# Editing an antibody against the GGDEF domain of PA2567

The target is the GGDEF domain of the Pseudomonas aeruginosa cyclic di-GMP phosphodiesterase PA2567: GALTVIAADLLPLALLNTIIRTLGYPFSNDLMLEARDRIRAELPDFTLYKISPTRFGLLLPRQQQEETESVCLRLLRAFESPVVCRGIPIKANVGLGVLPLADDTLDGDQDWLRLVVSAADDARDRGVGWARYNPP

The starting antibody Fv, numbered sequentially along each chain, is: VH: QVQLVQSGAEVKKPGASVKVSCKGSGYTFTDYYMHWVRQAPGQRLEWIGEIDPENGETKYNQKFKGRVTLTVDISASTAYMELSSLRSEDTAVYYCARGSGRISNSQFSIWGQGTLVTVSS VL: DVVMTQSPLSLPVTPGEPASISCRSSQSLEHPIIWNPLNWYLQKPGQSPQLLIYGGEMRASGVPDRFSGSGSGTDFTLKISRVEAEDVGVYYCMQSLYAPPTFGQGTKVEIK

The predicted pose of the binder on its target:
Amino acid sequence: GALTVIAADLLPLALLNTIIRTLGYPFSNDLMLEARDRIRAELPDFTLYKISPTRFGLLLPRQQQEETESVCLRLLRAFESPVVCRGIPIKANVGLGVLPLADDTLDGDQDWLRLVVSAADDARDRGVGWARYNPP
Amino acid sequence: QVQLVQSGAEVKKPGASVKVSCKGSGYTFTDYYMHWVRQAPGQRLEWIGEIDPENGETKYNQKFKGRVTLTVDISASTAYMELSSLRSEDTAVYYCARGSGRISNSQFSIWGQGTLVTVSS
Amino acid sequence: DVVMTQSPLSLPVTPGEPASISCRSSQSLEHPIIWNPLNWYLQKPGQSPQLLIYGGEMRASGVPDRFSGSGSGTDFTLKISRVEAEDVGVYYCMQSLYAPPTFGQGTKVEIK
């Protein structure tokens, strides 16, 4: 494949909704900014995208695809410590999804985002940290 | 540089009220909840309540509900605690303490110097 | 209210030696999002309390690394690896999960 997408899911959506309801949207936004800054510090050579309120994405081009497992392990290690937001240490429960893409897939198929997000959710739910998307 | 400065000691009779002020400086006053905590002689610290200085919303320890009122004056960067129907067991040092942000469930990172309130007949 | 129980209540120490303070909550402080809502304060003689540890183990700004916190659930510990003369005072734990936030009785650390 020409690209590999890594989706980093920091919190289950239900917990994000609880945070917004009880602590407010500005707190949830600040939490994601703290997480962004931590990822940037760990992986300064990679472009980071916000995919959803609890998810970030990384794109690994062909020349960096050999780094996929190393990047995943570094991200998981970076979140072993709590994320401190407004002085409150918050548990991250990171799940990482990995999806290799063929050259033409990104241009004509928006389902790749859904697939990589599904892999991230699965990795967290199974407690394995990271997982490659595995079609049923 | 961040500091909380409280008003001076008070001597009151039972049944009276007291109002303690707490002026914050060196930070954006409305970005942090203000908490009030007291310490009676020989007793543990006791949380009285909190106020969100941006909107005036309060929470009170049920032990003090009906006798305590927390307010703020944003333009003066000052929080106030008023305790009414004073009793001798209200004799304590009263502290204001800044939380960690605009949020409940936080630790108290900055404390005022304390205000001794003595209630005696 | 959550009852916080400290032990010992009095802790005479020799400078340079370690000290350990236990704090127990009457109910679990586990939370799906908040990491160890247990905090430690030091009240030096004649002063107001100052924050030492938050989140069970996070040192507040300016707190020396000889102070460390640990524990989870109902059992928490503050350790001072090498007590210094300036460390005397009363140490309090506080839980910040349940309203009202509640403090332990205090542990008086003094030089013997």
């Amino acid at each position: 494949g020409a690209l590999t997408v890594i989706a980093a899911d920091l919190l289950p959506l239900a917990l994000l909704n609880t945070i917004i309801r009880t602590l407010g949207y500005p707190f949830s936004n600040d939490l994601m900014l703290e997480a962004r800054d931590r990822i940037r510090a760990e992986l300064p050579d990679f472009t980071l995208y916000k995919i959803s309120p609890t998810r970030f994405g990384l794109l690994l081009p062909r020349q960096q695809q050999e780094e996929t497992e190393s990047v995943c392990l570094r991200l998981l290690r970076a979140f072993e410590s709590p994320v401190v937001c407004r002085g409150i240490p918050i548990k991250a429960n990171v799940g990482l999804g990995v999806l290799p893409l063929a050259d033409d897939t990104l241009d004509g198929d928006q389902d790749w985002l859904r697939l990589v997000v599904s892999a991230a959710d699965d990795a967290r739910d199974r407690g394995v940290g990271w997982a490659r998307y595995n079609p049923p | 540089q961040v500091q909380l400065v409280q008003s001076g000691a008070e001597v009151k009779k039972p049944g009276a009220s007291v109002k303690v002020s707490c002026k914050g400086s060196g930070y954006t006053f409305t970005d942090y909840y203000m908490h009030w905590v007291r310490q009676a002689p020989g007793q543990r610290l006791e949380w009285i309540g909190e106020i969100d200085p941006e909107n005036g919303e309060t929470k009170y320890n049920q032990k003090f509900k009906g006798r305590v009122t927390l307010t703020v004056d944003i333009s003066a960067s000052t929080a106030y605690m008023e305790l009414s129907s004073l009793r001798s067991e209200d004799t304590a040092v009263y502290y204001c303490a800044r939380g960690s942000g605009r949020i409940s469930n936080s630790q108290f990172s900055i404390w005022g110097q304390g205000t001794l309130v003595t209630v005696s007949s | 209210d959550v009852v916080m129980t400290q032990s010992p209540l009095s802790l005479p120490v020799t400078p340079g030696e370690p000290a350990s303070i236990s704090c127990r909550s009457s109910q679990s402080l586990e939370h799906p999002i908040i990491w160890n809502p247990l905090n430690w304060y030091l009240q030096k003689p004649g002063q107001s309390p100052q924050l030492l540890i938050y989140g069970g183990e996070m040192r507040a700004s300016g707190v020396p690394d000889r102070f460390s916190g640990s524990g989870s659930g109902t059992d928490f510990t503050l350790k001072i690896s090498r007590v210094e003369a300036e460390d005397v005072g009363v140490y309090y734990c506080m839980q910040s999960l349940y309203a009202p936030p509640t403090f332990g009785q205090g542990t008086k650390v003094e030089i013997k």

All structures and binding outcomes here are computed predictions, not measurements.

## Heavy CDR3, light CDR1 and the target's 86–91 stretch

The first step is heavy G101->Y + light I34->V. The glycine grazes target R86, and the isoleucine rests against target I88. This pair is predicted to weaken the interaction, so the starting design remains the incumbent. No reliable pose emerges, and neither edit can be blamed individually.

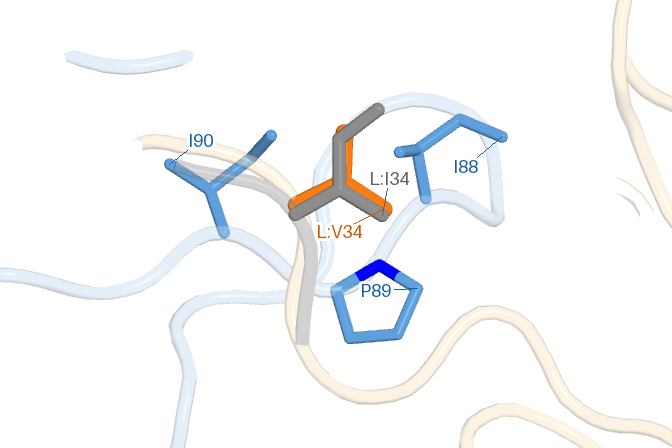
Light I34->V beside target I88, P89 and I90, with the old side chain gray, the new one orange and target residues blue. These views use one predicted model apiece and draw its polar contacts as dashes; only those that persist from model to model count as bonds in the text.

Heavy S100->A changes a serine that hydrogen-bonds to the backbone of target R86 and touches G87. The prediction: a worse binder, with no settled placement. Alanine lacks the hydroxyl, which may help position the loop in this design.

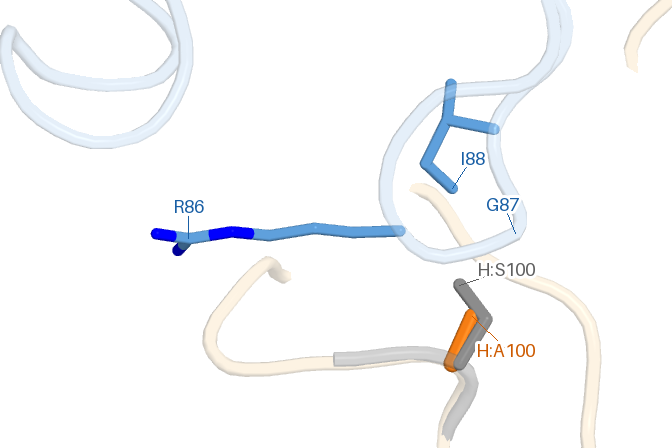
Heavy S100->A near target R86, G87 and I88.

Light P32->Y + light I34->Y replaces a proline brushing target L15 and K91 and the isoleucine on target I88. The complex is expected to be looser than the incumbent's. Its geometry is uncertain, but two large rings may crowd the loop, and losing proline may loosen its shape.

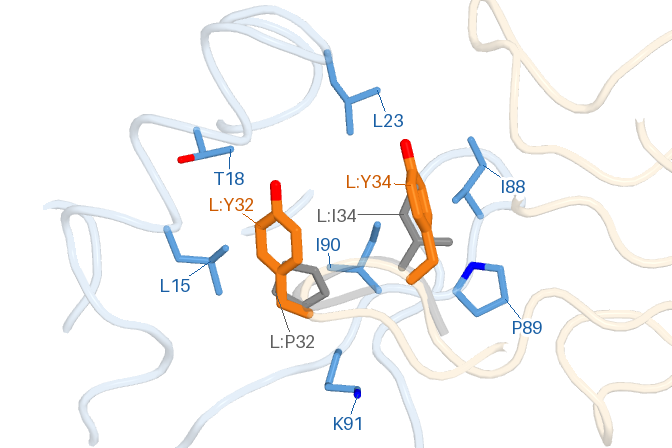
Light P32->Y + light I34->Y with target L15, T18, L23 and I88 through K91.

Next comes heavy S100->D + heavy I103->M + light I34->M. Heavy S100 contacts target R86 and G87, both isoleucines meet target I88, and heavy I103 also reaches target L23 and F27. Computed binding decreases. With no dependable pose, the three effects cannot be separated.

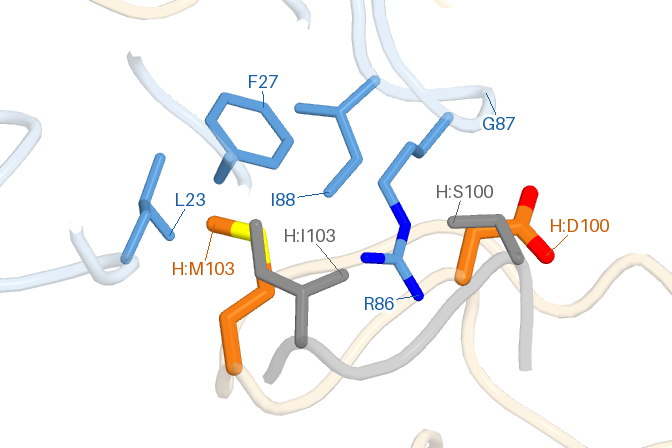
Heavy S100->D + heavy I103->M among target L23, F27, R86, G87 and I88.

Light I33->Q puts a polar side chain where isoleucine touches target L15, I19 and I90 and shares a backbone hydrogen bond with K91. The modelled binder holds the target about as firmly, and the incumbent stays.

Glutamine keeps all of these contacts except I90. Heavy N105 and light I34 now meet target L23, and light H31 hydrogen-bonds to target T22, while packing against target G87 and I88 is lost. The gains may offset the losses.

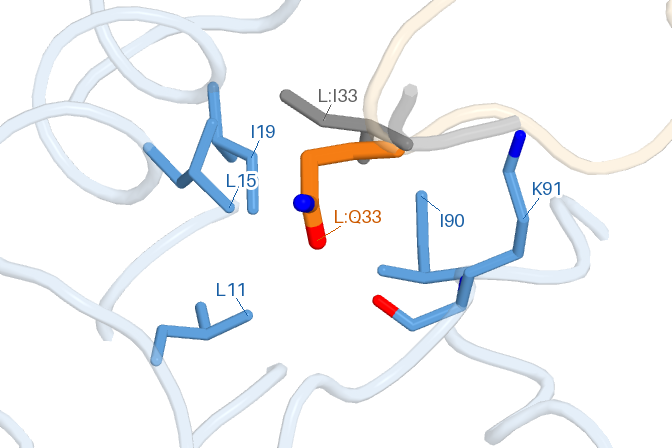
Light I33->Q beside target L11, L15, I19, I90 and K91.

## The edges of the contact patch

In light H31->F + light P32->D + light G55->I, the histidine has a backbone hydrogen bond to target K91, the proline skims target L15 and K91, and the glycine skims target P89. The predicted effect is unfavorable. The new placement is too uncertain to explain why, though replacing both proline and glycine could alter loop shapes.

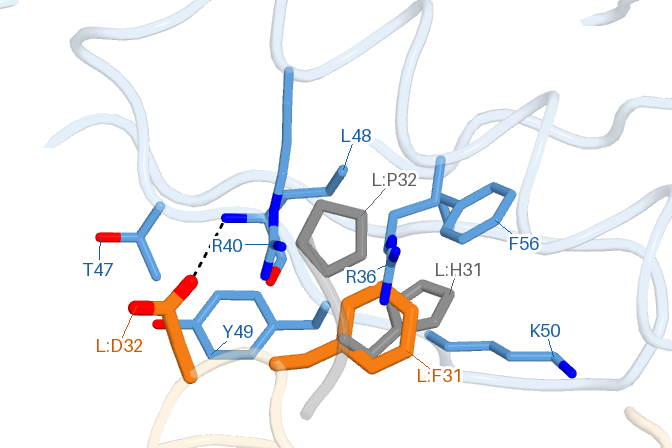
Light H31->F + light P32->D, with the old binder laid onto the new pose, near target R36, R40, Y49 and F56.

Light I33->H + light Y54->V changes the isoleucine on target L15, I19 and I90, plus a framework tyrosine in slight contact with target V84, G87 and P89. Together they weaken the modelled interaction and leave no trustworthy pose. Histidine may fit the nonpolar patch poorly, or valine may be too short to replace tyrosine.

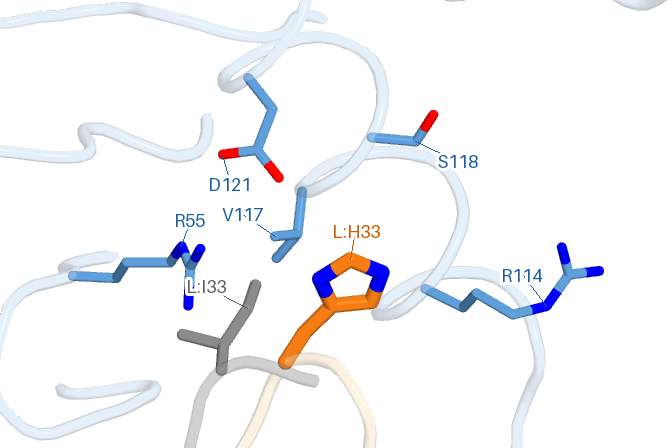
Light I33->H, with the old binder laid onto the new pose, near target R55, R114, V117, S118 and D121.

Heavy S104->M enlarges a residue that only brushes target I88. The forecast: a worse binder. No clear pose shows the cause, but this part of the loop may need a small or polar side chain.

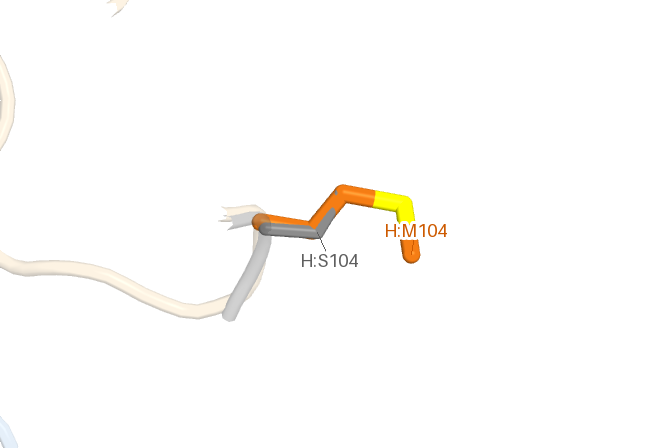
Heavy S104->M, with no target residue close enough to draw.

## Light CDR1 along target P89 and K91

Heavy I103->L + light I34->V + light W35->N alters both isoleucines on target I88, along with a tryptophan that lies against target P82, P89 and K91 and makes a backbone hydrogen bond with P89. The predicted complex is looser than the incumbent's. Its arrangement is unresolved, and reshaping three packing residues at once may be more than this design tolerates.

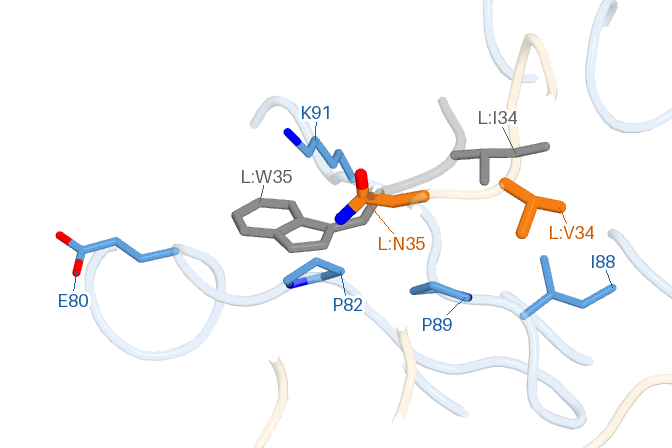
Light I34->V + light W35->N near target E80, P82, I88, P89 and K91.

Light E30->N + light I33->M replaces a glutamate salt-bridged to target K91 and the isoleucine on target L15, I19 and I90. Predicted binding falls, and no firm pose remains. Neutral asparagine cannot form the salt bridge, but this step does not isolate its effect.

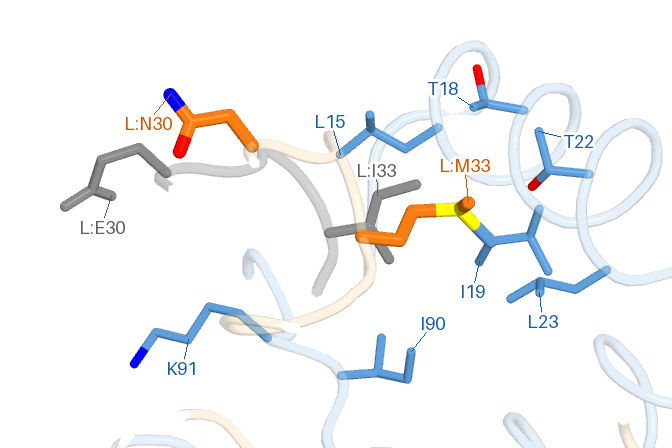
Light E30->N + light I33->M with target L15, I19, T22, I90 and K91.

Heavy S100->A + light W35->N revisits the serine bonded to target R86 and the tryptophan on target P82, P89 and K91. The binder is expected to hold the target less firmly, so the starting design is still the incumbent. The pose is again unreliable. Because the serine edit ranks worse alone, this says little about asparagine.

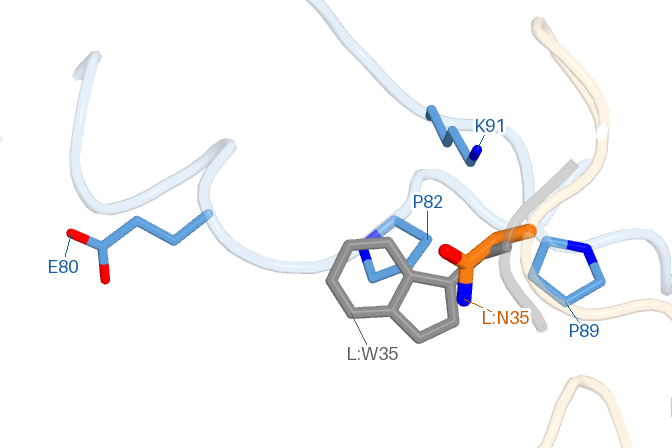
Light W35->N beside target E80, P82, P89 and K91.

## Light CDR2 and target V84

In light M58->V + light Y98->Q, the methionine only grazes target V84, and the tyrosine has no lasting target contact. The computed effect is favorable, and this design becomes the incumbent.

Light V58 and light Y54 now both pack against target V84, and light W35 extends to target E80 and S81. Heavy S100 loses its contacts, and heavy I103 leaves target F27. Compact valine may let the light chain settle closer to a nonpolar strand, although light Q98, still without steady contact, could contribute indirectly.

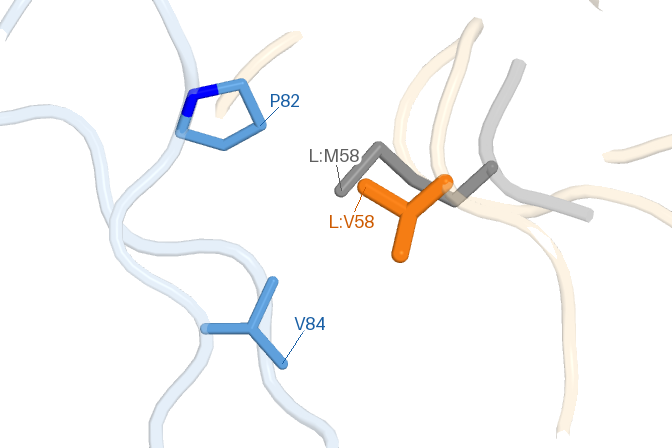
Light M58->V next to target P82 and V84.

## Between the target's helices and strands

Heavy G101->Y is now tried alone, at a position with no steady contact in the incumbent. It is predicted to strengthen the interaction greatly, and it is carried forward.

The tyrosine packs against target F27 and R86 and hydrogen-bonds to R86. It probably suits this spot because it offers both an aromatic face and hydrogen bonding where glycine has no side chain. The same edit ranks worse in the first step, so its companion edit or the surrounding sequence evidently matters.

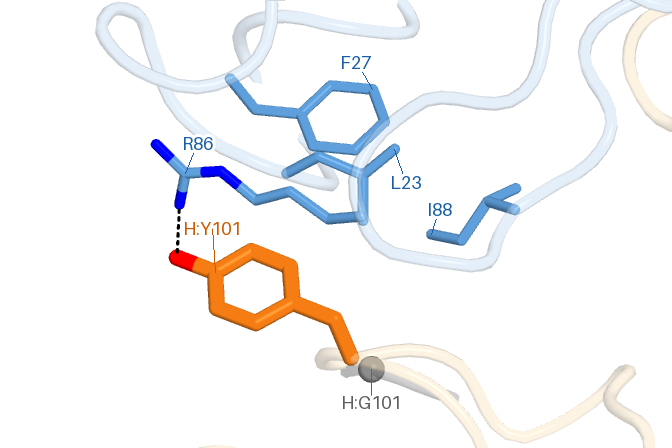
Heavy G101->Y among target L23, F27, R86 and I88.

Light I34->V + light W35->N + light P101->H follows. The isoleucine now only skims target I88, P89 and K91, the tryptophan spans target E80 through P82, P89 and K91, and the proline has no stable contact. The complex is expected to be tighter, and all three edits join the incumbent.

Light V34 packs against target P89. Light N35 keeps target P82, P89 and K91, including the backbone bond to P89, while light H101 makes no steady contact. Light I33 gains target T22 and I90 but loses its backbone bond to K91, and light E30 loses its salt bridge. Smaller side chains may let the loop reseat in this background, though no single edit can take the credit.

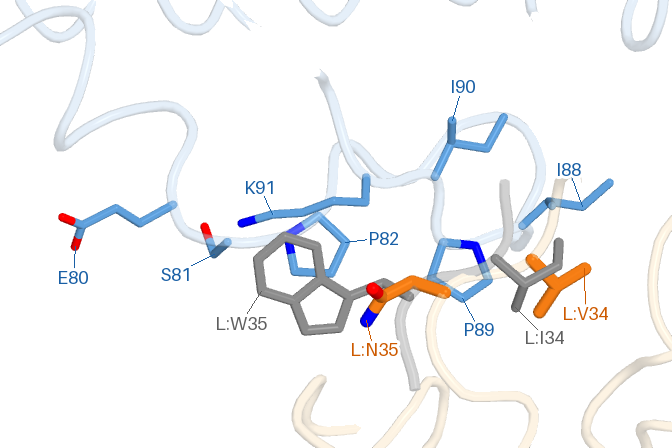
Light I34->V + light W35->N with target E80 through P82 and I88 through K91.

Heavy I103->G removes the side chain lying against target L23 and I88. The prediction: a far worse binder, so the incumbent stays. Glycine makes no steady contact, heavy Y101 shifts from target F27 to I88, and light I33 leaves target T18 and T22. Light E30 and H31 regain bonds to target K91, but these apparently cannot replace a hydrophobic bridge between helix and strand.

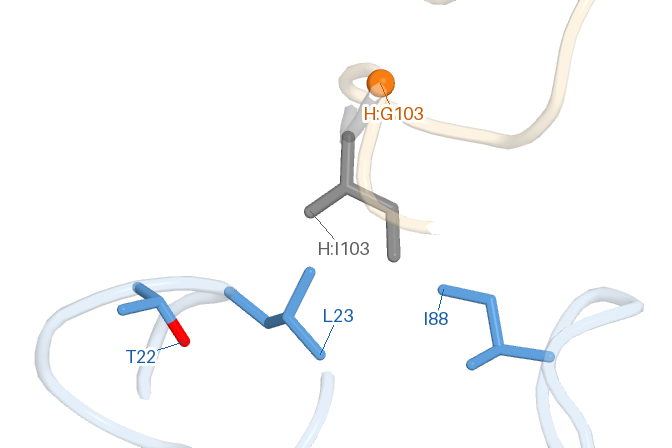
Heavy I103->G near target T22, L23 and I88.

## The whole interface

The best design carries heavy G101->Y + light I34->V + light W35->N + light M58->V + light Y98->Q + light P101->H. Its interface is confidently modelled, and its predicted binding is far better than the start's.

Its sequence is: VH: QVQLVQSGAEVKKPGASVKVSCKGSGYTFTDYYMHWVRQAPGQRLEWIGEIDPENGETKYNQKFKGRVTLTVDISASTAYMELSSLRSEDTAVYYCARGSYRISNSQFSIWGQGTLVTVSS VL: DVVMTQSPLSLPVTPGEPASISCRSSQSLEHPIVNNPLNWYLQKPGQSPQLLIYGGEVRASGVPDRFSGSGSGTDFTLKISRVEAEDVGVYYCMQSLQAPHTFGQGTKVEIK

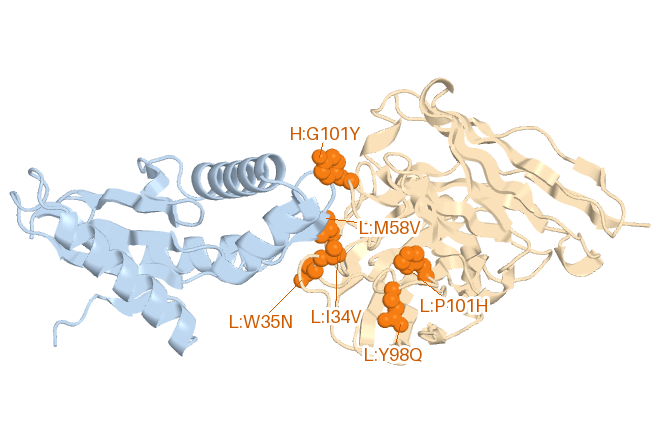
The final complex, with the target pale blue, the binder pale orange and side chains that differ from the start as orange spheres.

The predictions favor a binder that covers the nonpolar surface across the target's helices and strands. The clearest evidence is for tyrosine at heavy 101, against target F27 and R86, and a hydrophobic isoleucine at heavy 103, against target L23 and I88. Light I33 covers target T18, I19, T22 and I90, although glutamine is tolerated there in the starting design.

With less certainty about individual residues, they favor compact side chains at light 34, 35 and 58, which join light Y54 and E57 around target P82, V84 and P89. Heavy Q107 and light N35 supply hydrogen bonds to the target backbone at G87 and P89, while the salt bridge to target K91 appears dispensable.

They disfavor glycine at heavy 103 and, in the starting design, methionine at heavy 104 or alanine at heavy 100. Losses from combined edits deserve more caution, since heavy Y101, light V34 and light N35 all appear in poorer variants as well as in the best one.